# Editing an antibody against a Rhodobacterales DUF465 domain-containing protein

Target, the DUF465 domain-containing protein: MSHVPHELADEFPHAGPALHELRQTNTHAARLMDEYHEINRTLHRVETNVEPMCDVEALRLRKMRMTLKDEIARLLRDHAPA

Starting Fv, with heavy (HC) and light (LC) chains each numbered sequentially: VH: QVQLVQSGAEVKKPGSSVKVSCKASGGTLSGYAISWVRQAPGQGLEWMGGIIPEFDKINYAQKFQGRVTITADESTSTAYMELSSLRSEDTAVYYCARYGYLERLKLSDVWGKGTTVTVSS VL: QSVLTQPPSVSAAPGQKVTISCSGSSSNMEGKYVSWYQQLPGTAPKLLIYDNNNRASGIPDRFSGSKSGTSATLGITGLQTGDEADYYCGTGEPLLTLTGVFGGGTKLTVL

A model of the two together, with the target as the first chain:
């Protein structure tokens, strides 16, 4: 069974319960998480040679993934009490 | 306040092309998506395609695939939509709209006022 | 033929509540996020609701949205004559597209 790198659980260690709660209570966050997962699945297929993609397009997708991760991190911080 | 300023009305002959511009005055394209939506007289809204300029991510509606080209220039904060092989059915008001997918609290959209394209022989 | 089905028209008196439905196939609705737009006569559309139930900036809480399965609903309470408009539902593709498919529209008449 292959590990899919860069899943949200990997990027936010120990934040599983908070991510789950955020997804359940904020549909905008849920949509961003869905988009993150779709991009990550696409990049995994590219990186394991299942789907062809040119280097420029792959780089753009990696930038999108990073931008989504950063926004999810912000929403996660805003969700948690100070 | 950002405004989307669209280019002026166009009268075109069948078989020609039209290129409509959409400038984000007082704002940026970074962190936003731009959609193109048209509306024929007395009809509903029809999505044509969109672009996320920061990522150069472009999606076209299947109906327009092959006839529409959407681009953006981040340096001028301007998006473009070009529709080729025009027919009388392409007579419509063409809107651009900007959506923030990363805005913190509540999403807001901004729409241009529309560009009327009339296709007649 | 619209991919998303809306009633062509609805009407209600000022102060009343109205709902506008939006339905589609599993492929057009399941796993998708619904938006709602208001188009006042002679103007560009305006986003009311995004991501099923989130109000856009500046939209009063008498506008609400919900989604269940392959159906979505826009609710408007406390109807005002200024609410008379065309209303469109839409769904987006997963990759950062807010709306990629519109419903056919519903004309709301406030009598």
């Amino acid at each position: 069974m292959s590990h899919v790198p860069h899943e949200l659980a990997d990027e936010f260690p120990h934040a599983g319960p908070a991510l789950h709660e955020l997804r359940q209570t904020n549909t905008h966050a849920a949509r961003l998480m869905d988009e993150y997962h779709e991009i990550n699945r696409t990049l995994h297929r590219v990186e394991t040679n299942v789907e062809p993609m040119c280097d420029v397009e792959a780089l753009r997708l990696r930038k999108m993934r990073m931008t989504l991760k950063d926004e999810i991190a912000r929403l996660l911080r805003d969700h948690a009490p100070a | 306040q950002v405004q989307l300023v669209q280019s002026g009305a166009e009268v075109k002959k069948p078989g020609s092309s039209v290129k409509v511009s959409c400038k984000a005055s007082g704002g940026t394209l970074s962190g936003y998506a731009i959609s193109w939506v048209r509306q024929a007289p007395g009809q509903g809204l029809e999505w044509m395609g969109g672009i996320i300029p920061e990522f150069d991510k472009i999606n076209y509606a299947q109906k327009f695939q092959g006839r529409v080209t959407i681009t953006a220039d981040e340096s001028t904060s301007t998006a473009y939509m070009e529709l080729s092989s025009l027919r009388s059915e392409d007579t419509a008001v063409y809107y651009c709209a900007r959506y923030g997918y990363l805005e913190r609290l509540k999403l807001s959209d901004v729409w241009g006022k529309g560009t009327t394209v009339t296709v007649s022989s | 033929q619209s991919v998303l089905t809306q009633p062509p028209s609805v009407s209600a008196a000022p102060g009343q509540k109205v709902t506008i439905s939006c339905s589609g196939s599993s492929s057009n609705m399941e796993g998708k996020y619904v938006s709602w737009y208001q188009q006042l006569p002679g103007t560009a559309p305006k986003l009311l609701i995004y991501d099923n139930n989130n109000r856009a900036s500046g939209i009063p809480d008498r506008f609400s949205g919900s989604k269940s399965g392959t159906s979505a609903t826009l609710g408007i309470t406390g109807l005002q004559t200024g609410d008379e408009a065309d209303y469109y539902c839409g769904t987006g593709e997963p990759l950062l597209t807010l709306t990629g498919v519109f419903g056919g529209g519903t004309k709301l008449t406030v009598l």

All structures and binding effects here are computed predictions, not experimental findings.

## 1. HC 109

The edit was HC aspartate 109 to tyrosine, at a CDR-H3 position with no lasting target contact. Our model estimated that it boosted binding, and this design became the parent. Tyr109 made no steady contact either, but HC Lys57 gained a salt bridge to target Glu57, and LC Leu95 settled against target Glu35. The benefit was probably indirect.

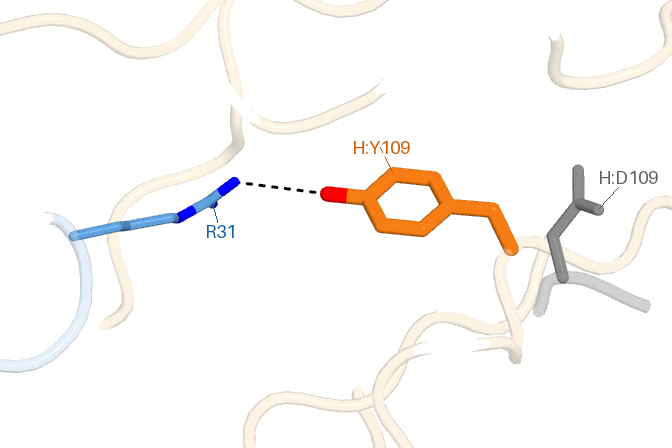
HC aspartate 109 to tyrosine near target Arg31, with the old side chain gray, the new one orange and target residues blue. Dashes in these pictures mark polar contacts in a single prediction; the description keeps to bonds found in a majority of the models.

## 2. HC 55 and LC 93

The edits were HC phenylalanine 55 to leucine and LC glutamate 93 to proline. In CDR-H2, Phe55 had lain against target Lys63, Met64 and Thr67, with a backbone hydrogen bond to Arg60; Glu93, in CDR-L3, had no steady partner. The predicted binding outlook was negative, so the parent stayed. Leu55 touched only target Arg60, and Pro93 found no partner. Reduced packing may have contributed, though neither edit was isolated.

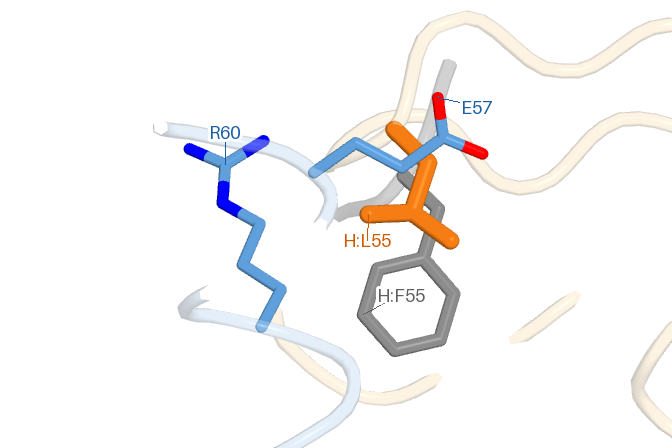
HC phenylalanine 55 to leucine near target Glu57 and Arg60, with the old binder laid onto the new pose.

## 3. HC 102 and LC 93

This design combined HC leucine 102 to lysine with LC glutamate 93 to proline. Leu102, in CDR-H3, had rested on target Glu71, while Glu93 lacked a steady contact. In a word, predicted binding was better, and both edits entered the parent. Lys102 still touched target Glu71, Pro93 grazed Glu35, and HC Leu107 gained packing and a backbone hydrogen bond at target Arg31, although some contacts elsewhere were lost. Adding positive charge and removing negative charge near these glutamates may have helped, but the credit could not be divided.

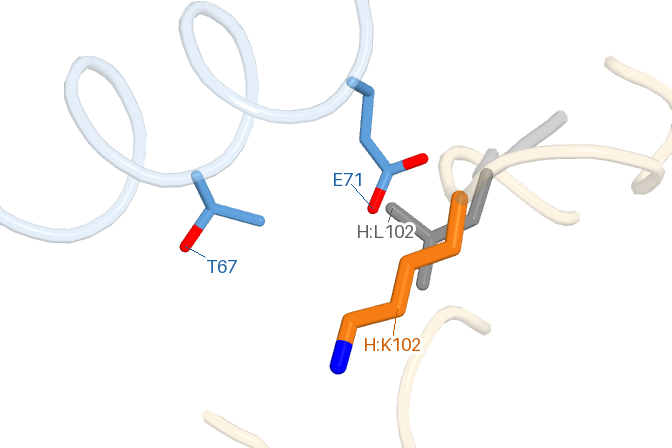
HC leucine 102 to lysine, with target Thr67 and Glu71.

## 4. LC 33 and LC 93

The edits were LC tyrosine 33 to phenylalanine and LC proline 93 to tyrosine. Tyr33, in CDR-L1, had packed against target Arg31 and hydrogen-bonded to Asp34; Pro93 had brushed Glu35. Our model estimated that the pair sharply diminished binding, and it was dropped. Phe33 kept the packing but lacked the hydroxyl to bond with target Asp34, while Tyr93 only skimmed Glu35. The missing bond was a plausible cause, as was losing proline's rigidity.

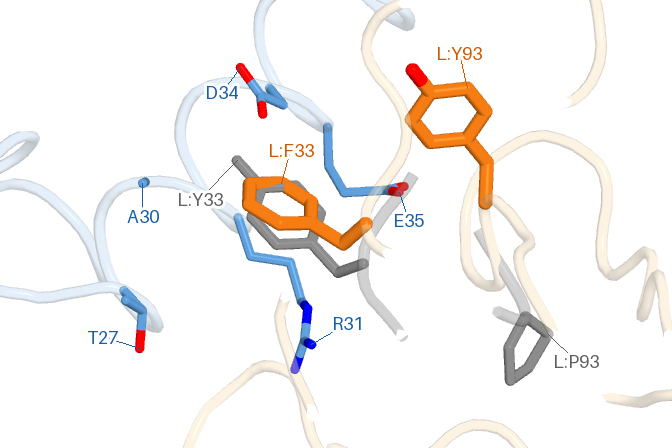
LC tyrosine 33 to phenylalanine and proline 93 to tyrosine, with target Thr27, Ala30, Arg31, Asp34 and Glu35.

## 5. HC 106 and LC 96

HC lysine 106 to tyrosine came with LC leucine 96 to glutamine. Lys106, in CDR-H3, had no steady contact, whereas Leu96, in CDR-L3, had nestled against target Glu38, Ile39 and Leu61. The computed binding outlook was strongly negative, and the parent stood. No reliable pose emerged. A polar amide may have suited this largely hydrophobic patch poorly, though Tyr106 could also have been responsible.

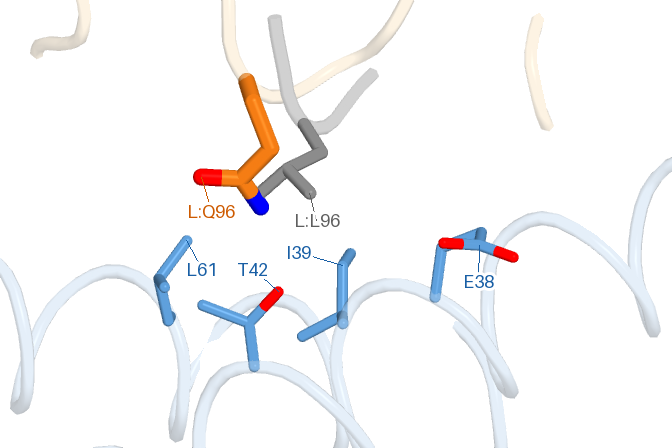
LC leucine 96 to glutamine, laid onto the parent's pose, with target Glu38, Ile39, Thr42 and Leu61.

## 6. HC 107 and LC 96

The edits were HC leucine 107 to isoleucine and LC leucine 96 to methionine. Leu107, in CDR-H3, had touched target His28 and Arg31, bonding to the latter through the backbone; Leu96 had covered Glu38, Ile39 and Leu61. The word for the prediction was worse, and neither edit was kept. Ile107 lost target Arg31 and Met96 lost Leu61, despite a new salt bridge from HC Arg104 to target Asp78. Both replacements were hydrophobic, so shape seemed to matter.

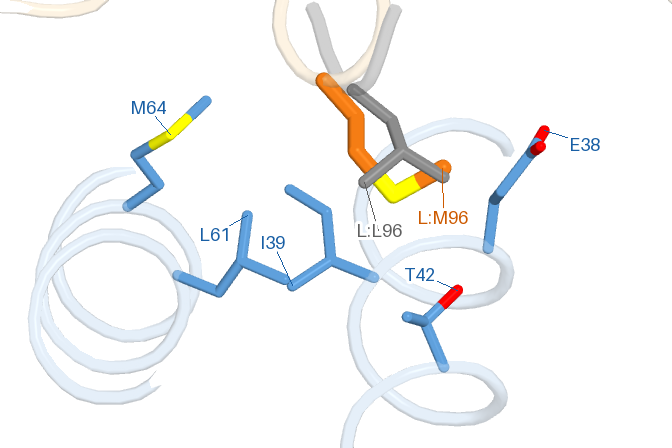
LC leucine 96 to methionine, with target Glu38, Ile39, Thr42, Leu61 and Met64.

## 7. LC 92 and LC 95

Two CDR-L3 edits came together: LC glycine 92 to methionine and LC leucine 95 to valine. Gly92 had grazed target Arg31; Leu95 had packed against Glu35 and Leu68, with a backbone hydrogen bond to Glu35. Our model estimated diminished binding, leaving the parent unchanged. Met92 leaned on target Arg31, and the shorter Val95 held Glu35 but traded Leu68 for Met64. HC Tyr99 lost its hydrogen bond to target Arg31. Either crowding or shorter reach could have been the cost.

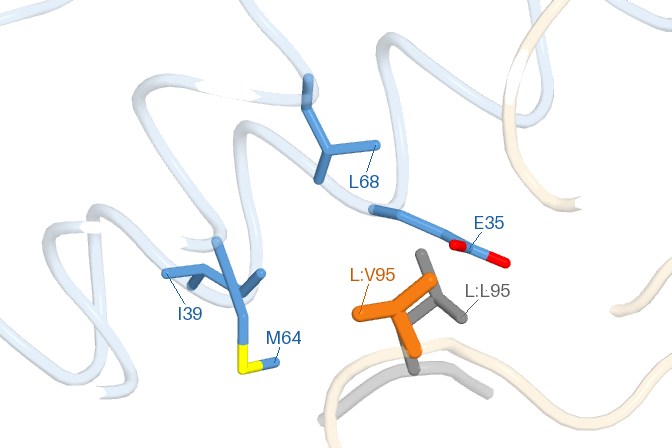
LC leucine 95 to valine, with target Glu35, Ile39, Met64 and Leu68.

## 8. HC 55

The single edit was HC phenylalanine 55 to leucine. Phe55 had spanned target Arg60, Lys63, Met64 and Thr67. The modelled binding outlook was very negative, and the parent was retained. The complex could not be placed with confidence. In this parent, the smaller leucine apparently could not replace the ring's broad contact along the helix.

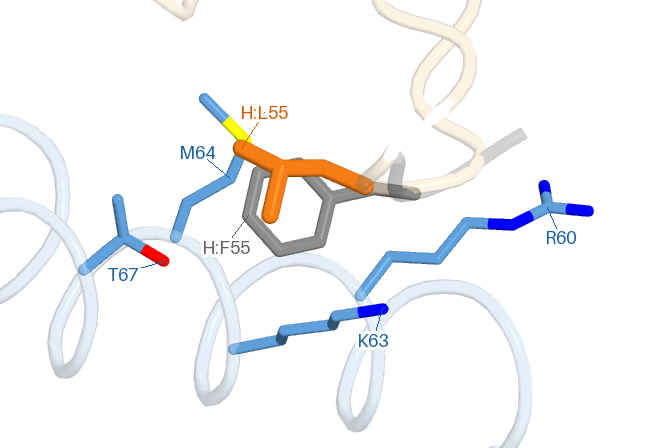
HC phenylalanine 55 to leucine, with target Arg60, Lys63, Met64 and Thr67.

## 9. HC 57 and LC 53

This design paired HC lysine 57 to asparagine with LC asparagine 53 to serine. Lys57, in CDR-H2, had formed a salt bridge with target Glu57 and lain along Arg60 and Met64; Asn53, in CDR-L2, had no steady partner. Summed up briefly, predicted binding was far worse, and both edits were discarded. Short, neutral Asn57 kept only target Arg60, and Ser53 made no steady contact. Losing lysine's charge and reach was the likelier explanation, though it was not tested alone.

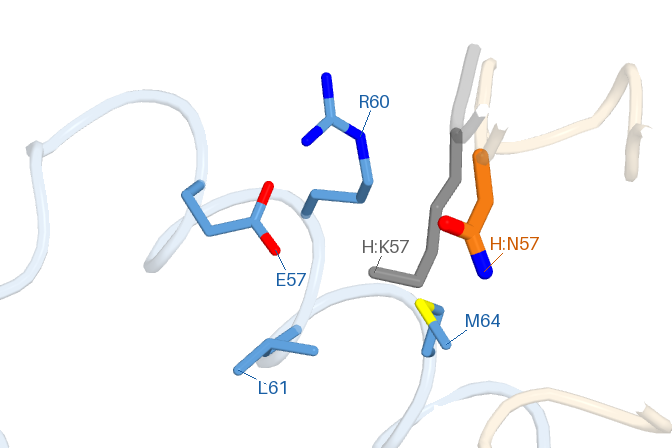
HC lysine 57 to asparagine, with target Glu57, Arg60, Leu61 and Met64.

## 10. HC 103 and LC 51

The edits were HC glutamate 103 to lysine and LC aspartate 51 to tryptophan. Glu103, in CDR-H3, had made a backbone hydrogen bond to target Glu71 and sat near the like-charged Asp78. Asp51, in CDR-L2, had touched target Thr27 and formed a salt bridge with Arg31. Our model estimated greatly diminished binding, so the parent stayed. There was no trustworthy pose. Tryptophan could not form that salt bridge, which may have outweighed any relief of repulsion at HC 103.

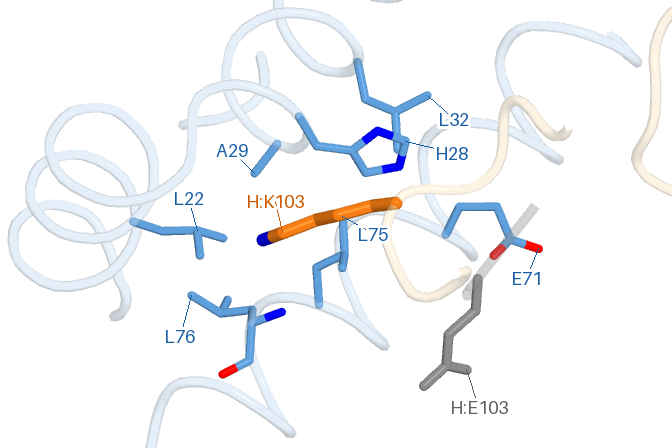
HC glutamate 103 to lysine, laid onto the parent's pose, with target residues including His28, Leu32, Glu71 and Leu75.

## 11. LC 96

The edit was LC leucine 96 to phenylalanine, at the contact with target Glu38, Ile39 and Leu61. The predicted binding outlook was negative, and leucine stayed. Phe96 kept target Ile39 but otherwise moved to Met64 and Leu68, adding a backbone hydrogen bond to Glu35. HC Leu107 lost its hold on target Arg31, suggesting that the larger ring disturbed the wider fit.

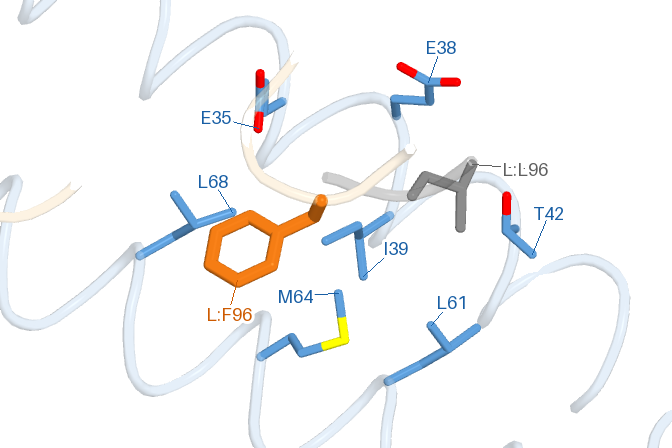
LC leucine 96 to phenylalanine, with target residues including Ile39, Leu61, Met64 and Leu68.

## 12. LC 96

Next came LC leucine 96 to proline, replacing the same contact with target Glu38, Ile39 and Leu61. The short verdict on predicted binding was much worse, and the edit was dropped. Pro96 reached only target Ile39, the pose shifted, and HC Phe55 and Lys57 both lost target Arg60. Proline's short ring and constrained backbone probably fitted the patch poorly.

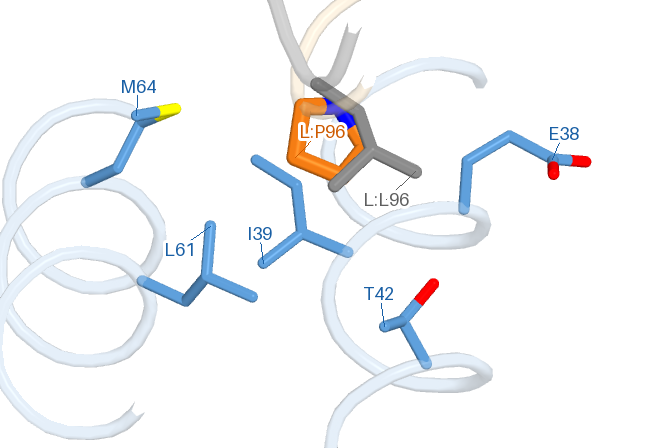
LC leucine 96 to proline, with target Glu38, Ile39, Thr42, Leu61 and Met64.

## 13. HC 101

The edit was HC tyrosine 101 to leucine, in CDR-H3, where the ring had lightly touched target Leu32, Thr67 and Glu71. Our model estimated that it diminished binding, and the parent stood. Leu101 brushed target His28 and Leu32. HC Asp56 gained a salt bridge to target Arg60, while HC Phe55 and Lys57 stopped packing there. These contacts did not clearly explain the decline.

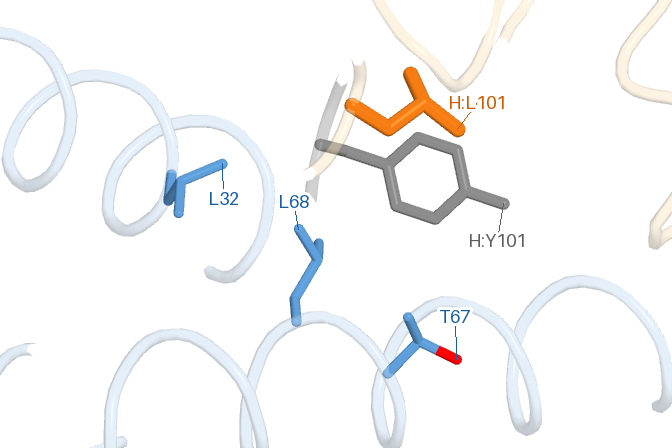
HC tyrosine 101 to leucine, with target Leu32, Thr67 and Leu68.

## 14. HC 55 and LC 94

HC phenylalanine 55 to leucine came with LC proline 94 to serine. Phe55 had covered target Arg60, Lys63, Met64 and Thr67; Pro94, in CDR-L3, had skimmed Glu35. The predicted binding outlook was positive, and this design became the parent. Leu55 retained target Lys63, Met64 and the backbone bond to Arg60, while Ser94 grazed Glu35 and Glu38. HC Lys102 moved from target Glu71 to Thr67, and HC Leu105 gained target Leu68 and Glu71. Only Ser94 separated this design from design 8, so a more flexible CDR-L3 may have allowed a fit that accommodated Leu55.

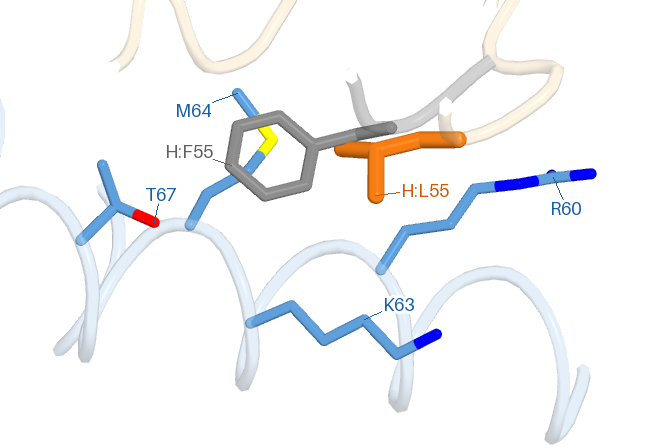
HC phenylalanine 55 to leucine, with target Arg60, Lys63, Met64 and Thr67.

## 15. LC 33

The edit was LC tyrosine 33 to serine. Tyr33 had packed against target Ala30, Arg31 and Asp34, hydrogen-bonding to Asp34 and the Ala30 backbone. Put briefly, predicted binding was far worse, and tyrosine stayed. No dependable pose was found. Serine kept a hydroxyl but presumably lacked the reach and packing surface of the ring.

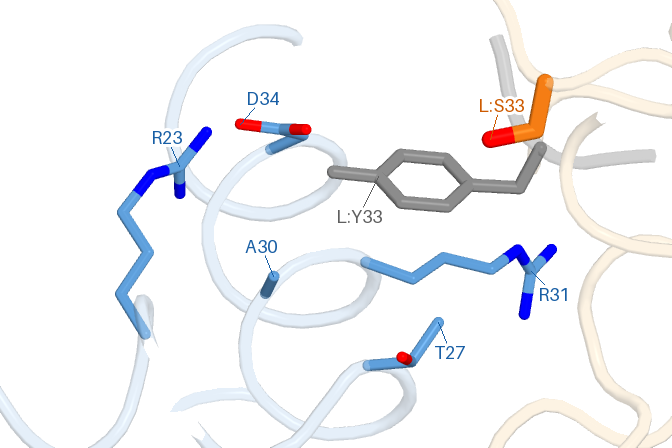
LC tyrosine 33 to serine, with target Arg23, Thr27, Ala30, Arg31 and Asp34.

## 16. LC 33

LC tyrosine 33 to aspartate replaced the same contacts with target Ala30, Arg31 and Asp34. Our model estimated steeply diminished binding, and the parent was kept. The pose was again uncertain. Aspartate removed the ring and may have repelled target Asp34, despite the nearby Arg31.

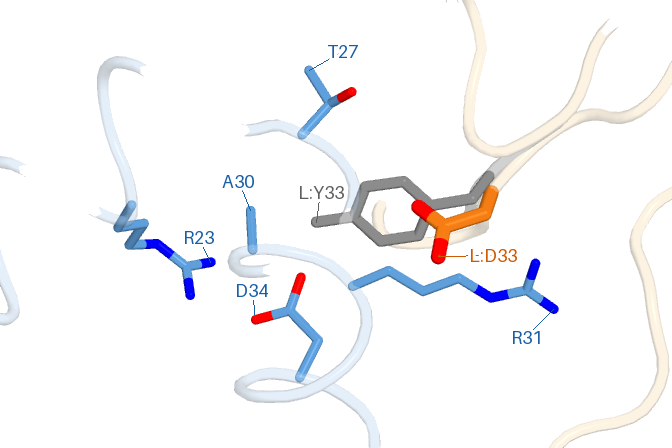
LC tyrosine 33 to aspartate, laid onto the parent's pose, with target Arg23, Thr27, Ala30, Arg31 and Asp34.

## 17. LC 94

The edit was LC serine 94 to arginine, where serine had lightly touched target Glu35 and Glu38. The computed binding outlook was strongly negative, so serine stayed. No convincing complex formed in the model. Although its charge complemented those glutamates, arginine may have been too bulky or been repelled by target Arg31.

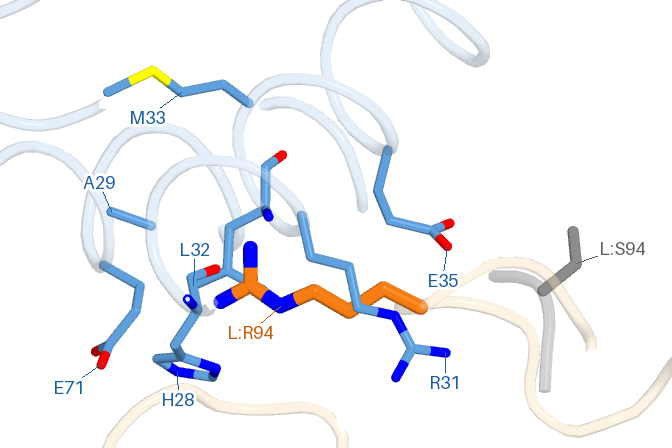
LC serine 94 to arginine, laid onto the parent's pose, with target residues including Arg31, Leu32 and Glu35.

## What the target favored

Design 14 was the best overall, with a confidently modelled interface and far better predicted binding than the start. It carried HC Leu55, Lys102 and Tyr109, and LC Pro93 and Ser94.

Final sequence: VH: QVQLVQSGAEVKKPGSSVKVSCKASGGTLSGYAISWVRQAPGQGLEWMGGIIPELDKINYAQKFQGRVTITADESTSTAYMELSSLRSEDTAVYYCARYGYKERLKLSYVWGKGTTVTVSS VL: QSVLTQPPSVSAAPGQKVTISCSGSSSNMEGKYVSWYQQLPGTAPKLLIYDNNNRASGIPDRFSGSKSGTSATLGITGLQTGDEADYYCGTGPSLLTLTGVFGGGTKLTVL

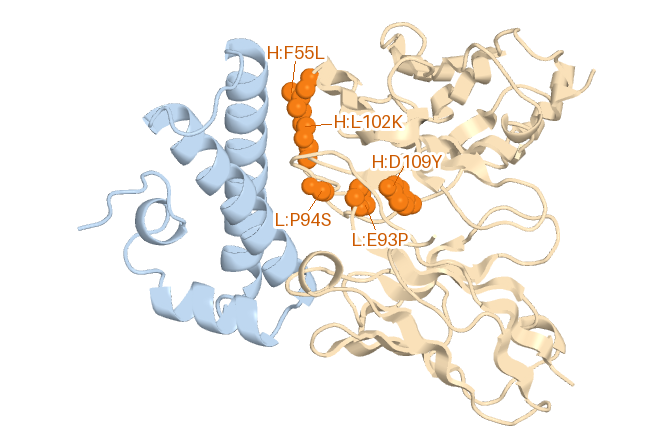
The final complex, with the target pale blue, the binder pale orange and side chains that differ from the start as orange spheres.

The predictions favored a binder spanning two helical stretches of the target. Around target Arg31 and Asp34, they favored both ring and hydroxyl at LC Tyr33. An acid at LC 51 paired with target Arg31, which also made backbone hydrogen bonds with HC Leu107 and LC Gly92 and Pro93. Along target Glu57 to Met64, a long, positive HC Lys57 appeared useful, although it and LC Asp51 were only replaced in paired edits.

The hydrophobic surface formed by target Leu32, Ile39, Leu61, Met64 and Leu68 was met by leucines at LC 95, LC 96 and HC 105, and no replacement tried at LC 96 matched leucine. HC 55 needed a hydrophobic side chain against target Lys63 and Met64, with leucine succeeding only alongside LC Ser94. The predictions argued against shrinking LC Tyr33 or HC Tyr101, putting a bulky ring or proline at LC 96, and placing arginine at LC 94.